# Designing a minibinder for vesicle-associated membrane protein 725

The target is vesicle-associated membrane protein 725, from Mesangiospermae.

Target sequence: MGQQSLIYAFVAHGTVILAEYTEFTDNFTTIASQCLMKLPASNNKFTYNCDGHTFNYLVKDGFTYCVVAVESVGQQIPIAFMDRVKEDFTKRYGGRKAAIAAANSLNREFRS

Starting binder sequence: MKKYRVNIYVAEVEDKFDIPELTGKPIGPYIVTEEELEEMKAKLKKISLVTIPVIPENPDAIGAVFNYNFVYKKDGKYINITLESILIEQ

Here is the predicted structure of the unmutated complex.
Amino acid sequence: MGQQSLIYAFVAHGTVILAEYTEFTDNFTTIASQCLMKLPASNNKFTYNCDGHTFNYLVKDGFTYCVVAVESVGQQIPIAFMDRVKEDFTKRYGGRKAAIAAANSLNREFRS
Amino acid sequence: MKKYRVNIYVAEVEDKFDIPELTGKPIGPYIVTEEELEEMKAKLKKISLVTIPVIPENPDAIGAVFNYNFVYKKDGKYINITLESILIEQ
């Protein structure tokens, strides 16, 4: 997945962001964080479509994987990216260890 | 051909990004095809400031619930229309 097609990404436990990645420093991180705080806890995929962008959330077992992209990218790329990050994160950290992990370590794994 | 049972819920929300609990009496149920559901979504999208599709973990299972939220502004207030769409037939 090319970083050019994605604007912002994070992994959170509950409402606490554990790791994040961005090519840009802008207001998308604020909107993504606000929406994170409002998400129901159920294991679903949530996609907010607003102002030509999608804010995509995959909620699984208390963890939330977020990707923000331009709407023209479509749904397949953000969903596939989130699924891969979830698989890699779960394999490497076993869920519970993620609450302890340093943000930089998790950011390096997002790049892998 | 996929078919869905759709119930429509209308709620006032304080924030355009709020996802309300589905309470009260819905409008419906309507039994619709996948094509008809897409037409309903397209019509609601045209009036929406924000749309929030909520996709279940197992989307191909009978009984899977898809909640499509459409948020628009009316008289200074945000209104959320939710299409609660349950897959009933493959």

Every structure and outcome here reflects a computed view of the interface rather than a laboratory measurement.

## 1. Binder position 52

Q: Is I to Y at position 52 predicted to make the binder stick better?

A: No, predicted binding is far worse. The binder's I52 sits in a strand and rests against target Y48, but with tyrosine there is no reliably modelled complex. The larger ring may not fit this space.

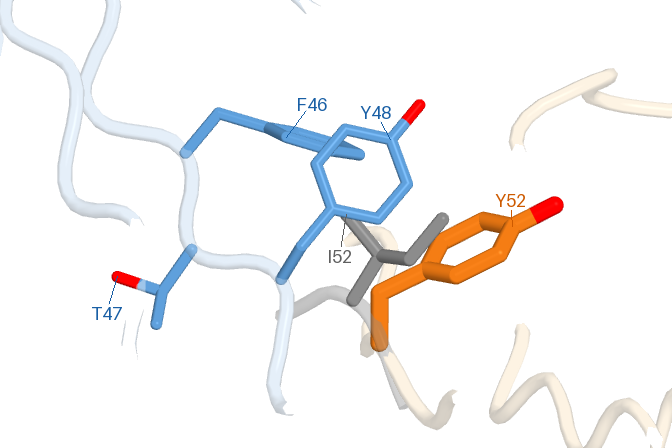
I to Y at position 52, with the old side chain gray, the new one orange, and target F46, T47 and Y48 blue. Only one of the repeated predictions is pictured each time, with dashes for its possible hydrogen bonds; the text goes by what most predictions agree on, which may be fewer bonds.

## 2. Binder position 55

Q: Would a design with I to Y at position 55 be expected to bind less well than the best design so far?

A: Yes, it is predicted to bind less well. This strand residue keeps its backbone hydrogen bond with target K45, and tyrosine adds packing against that residue and a hydrogen bond to target Q75. These gains leave the decline unexplained.

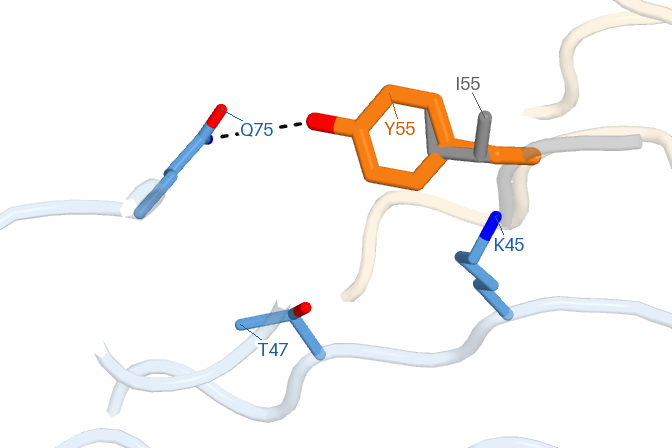
I to Y at position 55, beside target K45, T47 and Q75.

## 3. Binder position 54

Q: Is V to H at position 54 expected to enhance or reduce affinity?

A: It is expected to reduce it sharply. From the same strand, binder V54 nestles against target N44 and F46. With histidine, the binder's placement becomes uncertain, suggesting that this spot suits a compact, nonpolar side chain.

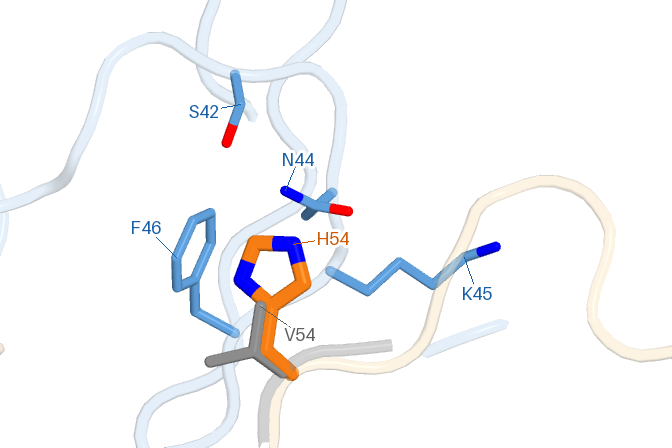
V to H at position 54, laid onto the earlier design's pose, with target S42, N44, K45 and F46.

## 4. Binder position 56

Q: True or false: P to F at position 56 leaves predicted binding about equal?

A: False; predicted binding is much worse. The binder's loop residue P56 only grazes target N44, yet phenylalanine leaves no dependable bound arrangement. Proline's rigidity may shape the loop, or the aromatic ring may be too bulky.

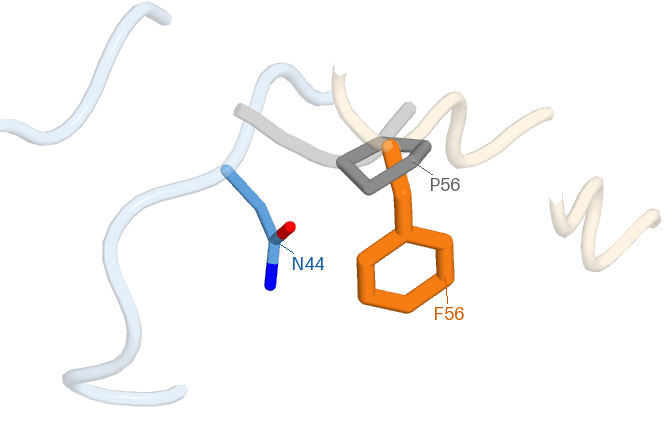
P to F at position 56, near target N44.

## 5. Binder position 8

Q: Would I to T at position 8 be expected to raise or lower binding?

A: Raise it, according to the prediction. Neither residue at this strand position makes steady contact with the target, so the contacts offer no explanation. An indirect effect through the binder's fold is possible. The mutation is carried forward.

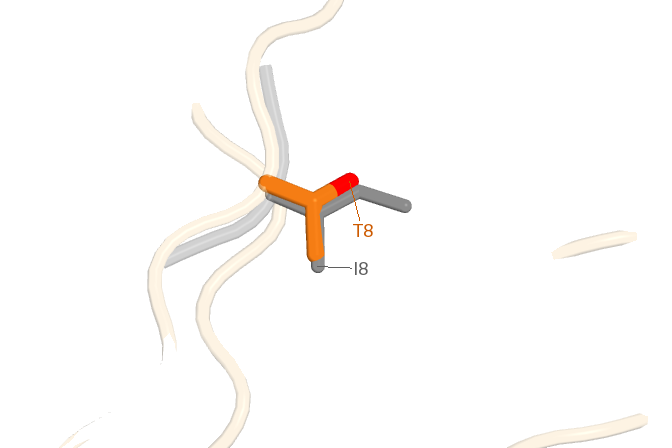
I to T at position 8, with no target residue close enough to draw.

## 6. Binder position 69

Q: Does a design with N to L at position 69 retain, exceed or fall short of the predicted binding of the best design so far?

A: Its predicted binding exceeds it. This strand position also has no lasting target contact before or after. Leucine is more hydrophobic and generally suits strands better than asparagine, so it may steady the binder itself. L69 is kept alongside T8.

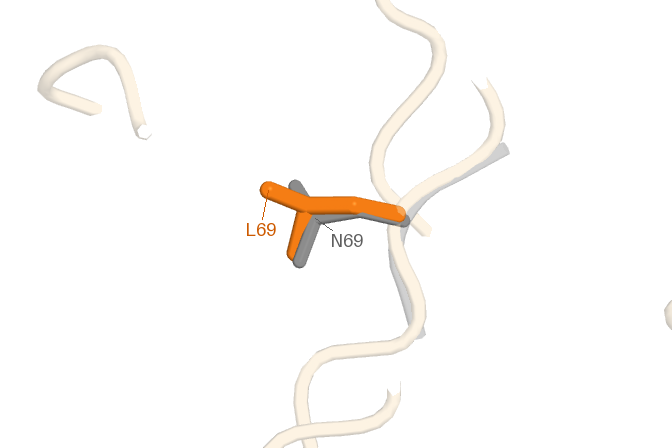
N to L at position 69, with no target residue near enough to show.

## 7. Binder position 53

Q: Is P to S at position 53 predicted to make the binder stick better?

A: Yes, predicted binding improves. The backbone hydrogen bond with target T47 remains, although proline's packing against it goes. Binder F17 also loses contact with target K38, and binder T51 loses a hydrogen bond to target N49 while keeping its backbone pairing.

These losses do not explain the gain. Proline restricts the backbone and fits poorly in most strands, so removing it may let this strand settle. S53 joins T8 and L69 in the best design so far.

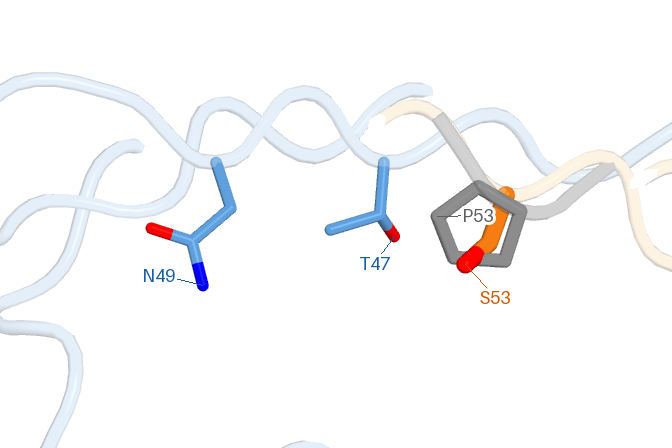
P to S at position 53, beside target T47 and N49.

## 8. Binder position 19

Q: Would a design with I to T at position 19 be expected to bind less well than the best design so far?

A: Yes, predicted binding drops. The binder's I19 reaches from a loop to target P40, F46 and Y48, whereas threonine only brushes P40 and Y48. Binder F17 also loses its backbone hydrogen bond to target Y48. Threonine is probably too small and polar for this hydrophobic patch.

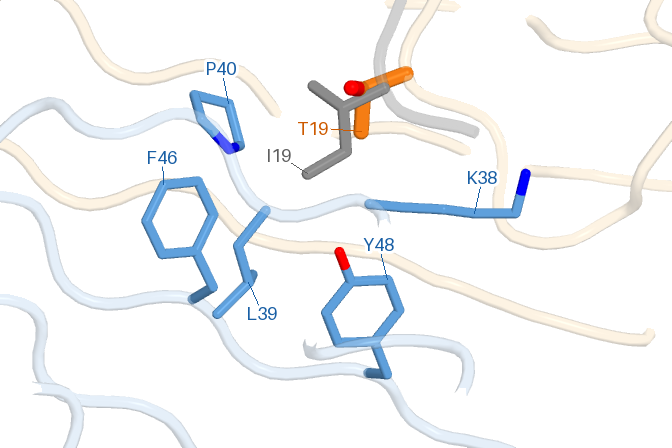
I to T at position 19, with target residues including P40, F46 and Y48.

## 9. Binder position 45

Q: Is K to H at position 45 expected to enhance or reduce affinity?

A: It is expected to do neither. The binder's own K45, in a helix, forms a salt bridge with target E71, while histidine makes only glancing contact with target N49 and E71. The charge pair appears dispensable, but with no gain, lysine stays.

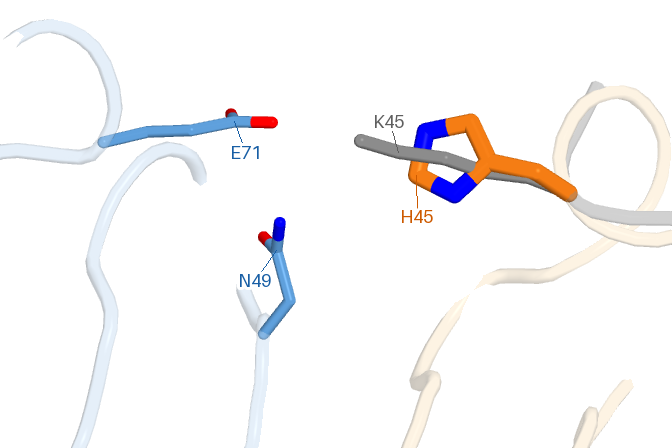
K to H at binder position 45, near target N49 and E71.

## 10. Binder position 15

Q: True or false: D to V at position 15 leaves predicted binding about equal?

A: False; predicted binding is far worse. The binder's loop residue D15 lies against target K38 and forms a salt bridge with it. Uncharged valine scarcely reaches that lysine, and binder F17 loses its backbone hydrogen bond to target Y48. The charge pair may hold the whole loop in place.

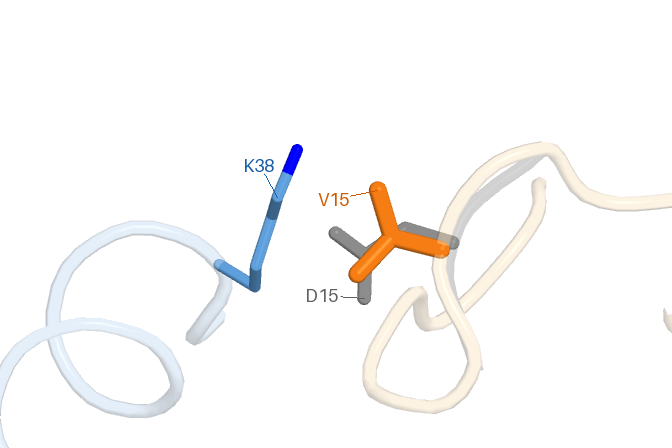
D to V at position 15, beside target K38.

## 11. Binder position 53

Q: Would S to A at position 53 be expected to raise or lower binding?

A: Neither; predicted binding is about unchanged. Alanine keeps the backbone hydrogen bond with target T47. Serine's hydroxyl therefore seems unnecessary, which supports the idea that the earlier gain comes from removing proline. The binder keeps S53.

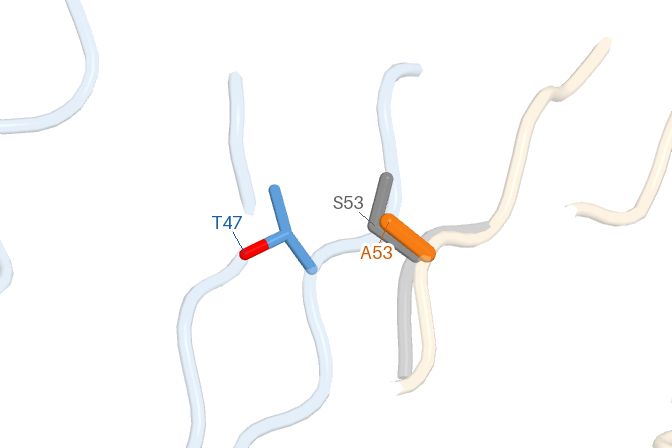
S to A at position 53, beside target T47.

## 12. Binder position 50

Q: Does a design with V to I at position 50 retain, exceed or fall short of the predicted binding of the best design so far?

A: It is predicted to retain it. Both branched, nonpolar side chains lean from the binder's strand onto target C50. Isoleucine's extra carbon seems to fit without adding anything useful, and V50 stays.

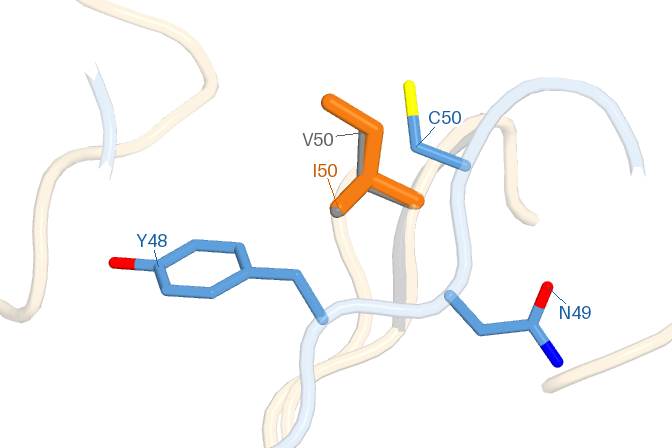
V to I at position 50, with target Y48, N49 and C50.

## 13. Binder position 17

Q: Is F to T at position 17 predicted to make the binder stick better?

A: No, predicted binding worsens. The binder's loop residue F17 covers target I31, C35, Y48 and C50 and makes a backbone hydrogen bond to Y48. Threonine keeps only the packing with C35 and Y48 and adds a hydrogen bond to target K38, while binder D15 loses its packing there. The new polar contact apparently cannot offset the losses.

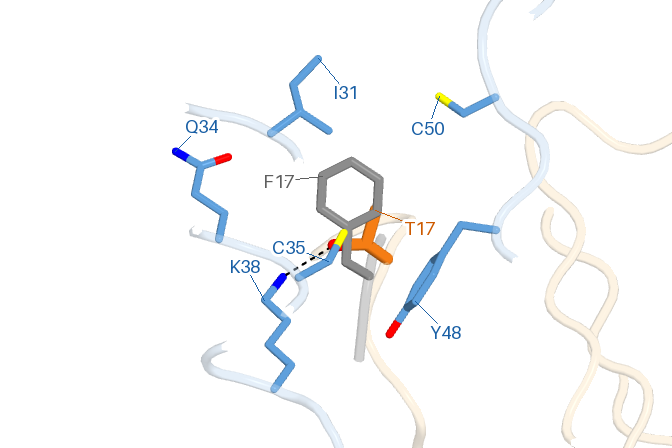
F to T at position 17, with target residues including I31, C35, K38, Y48 and C50.

## 14. Binder position 57

Q: Would a design with E to L at position 57 be expected to bind less well than the best design so far?

A: No, it is predicted to bind about as well. This loop position trades a salt bridge with target K60 for packing against target N43, N44, K45 and K60. The two may balance, or neither may matter much. The binder keeps E57.

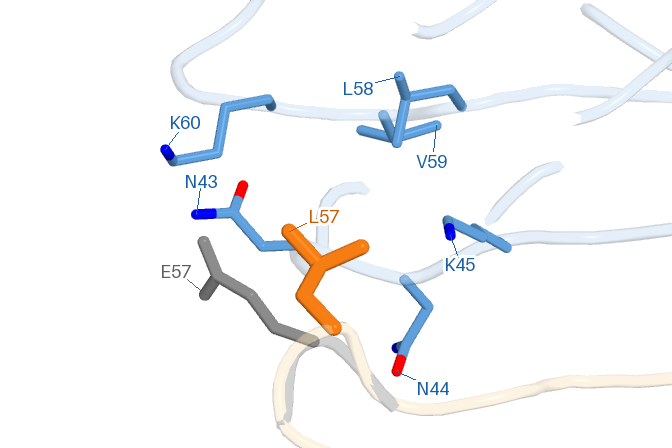
E to L at position 57, with target residues including N43, N44, K45 and K60.

## 15. Binder position 17

Q: Is F to L at position 17 expected to enhance or reduce affinity?

A: It is expected to do neither. Like threonine, leucine contacts target C35 and Y48 and gives up I31 and C50, but it preserves the backbone hydrogen bond to Y48. Hydrophobic bulk and that bond seem to matter more than an aromatic ring. Binder F17 stays.

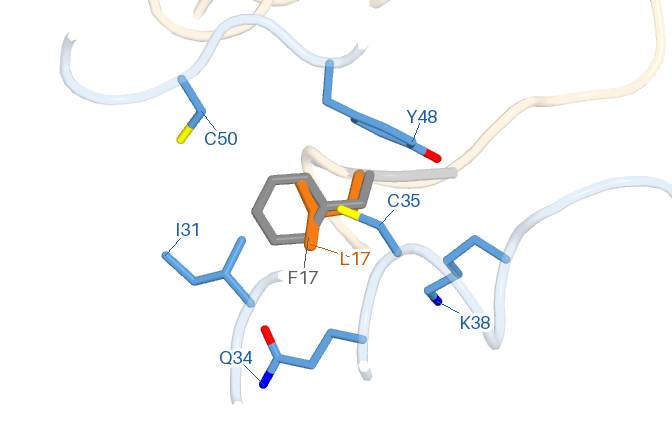
F to L at position 17, with target residues including I31, C35, Y48 and C50.

## 16. Binder position 53

Q: True or false: S to Q at position 53 leaves predicted binding about equal?

A: True, the predictions are about equal. Glutamine maintains the backbone pairing with target T47 and adds a hydrogen bond to target Q75. That bond may be worth little because water can satisfy the same polar groups. Serine again stays.

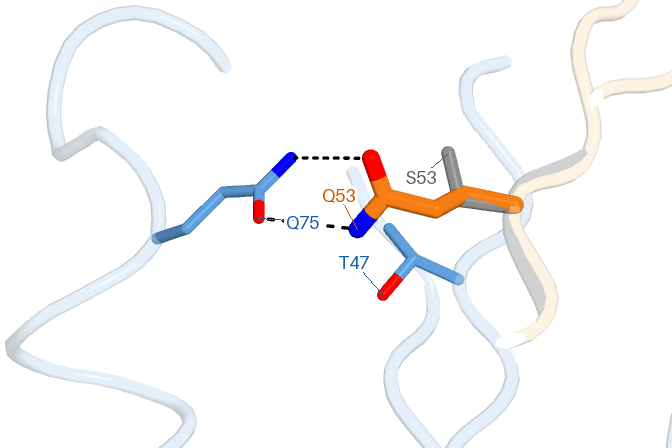
S to Q at position 53, with target T47 and Q75.

## 17. Binder position 51

Q: Would T to Y at position 51 be expected to raise or lower binding?

A: Lower it, according to the prediction. Tyrosine keeps the strand's backbone hydrogen bond with target N49 and also lies against that residue, so the contacts do not account for the drop. Compact, beta-branched threonine may suit this strand better.

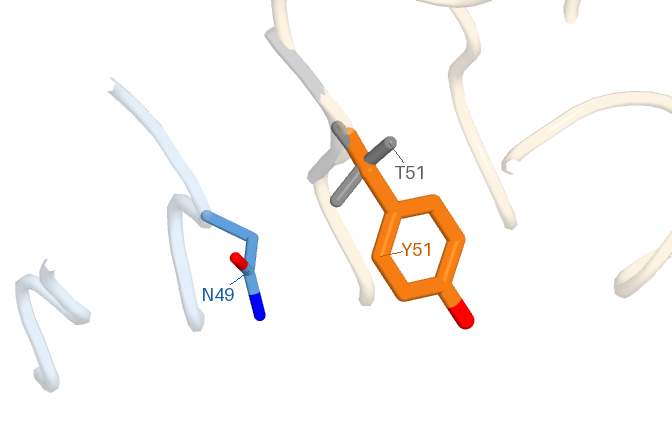
T to Y at position 51, beside target N49.

## 18. Binder position 54

Q: Does a design with V to N at position 54 retain, exceed or fall short of the predicted binding of the best design so far?

A: It is predicted to fall short. Asparagine still meets target F46 but loses valine's contact with target N44. Together with the histidine result, this suggests that polar side chains are poor substitutes for valine here.

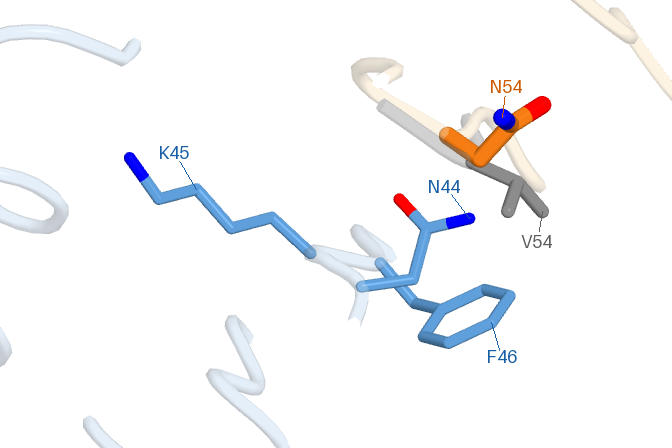
V to N at position 54, with target N44, K45 and F46.

## The best design overall

Design 7 is the best, carrying I to T at position 8, N to L at position 69 and P to S at position 53. Its predicted binding is far better than the starting binder's, and its interface is modelled with confidence.

Final binder sequence: MKKYRVNTYVAEVEDKFDIPELTGKPIGPYIVTEEELEEMKAKLKKISLVTISVIPENPDAIGAVFNYLFVYKKDGKYINITLESILIEQ

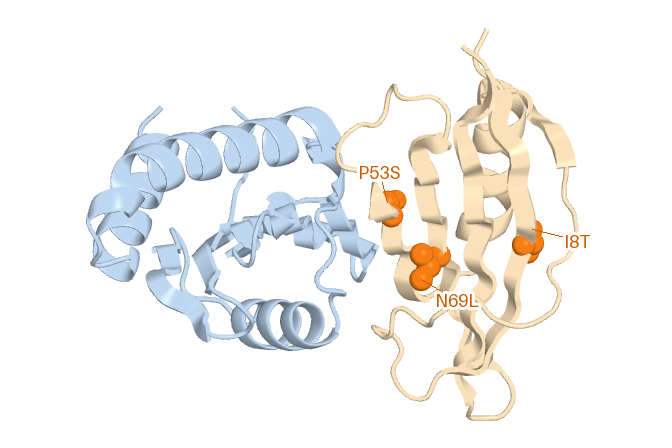
The whole final complex, with the target pale blue, the binder pale orange and side chains that differ from the start as orange spheres.

## What this target wants from a binder

The predictions favor a binder strand whose positions 51, 53 and 55 pair through the backbone with target N49, T47 and K45. They favor branched side chains along it: T51, I55, and nonpolar I52 and V54 against target Y48 and F46. Position 53 accepts serine, alanine or glutamine in preference to proline.

In the binder's contacting loop, they favor acidic D15 beside target K38, phenylalanine or leucine at 17 against target C35 and Y48, and hydrophobic I19 over target P40, F46 and Y48. Away from the interface, binder T8 and L69 help. The salt bridges from binder positions 45 and 57 each appear replaceable, and position 50 takes valine or isoleucine.

The predictions argue against tyrosine at binder positions 51, 52 and 55, histidine or asparagine at 54, phenylalanine in place of P56, threonine at 17 or 19, and valine in place of D15.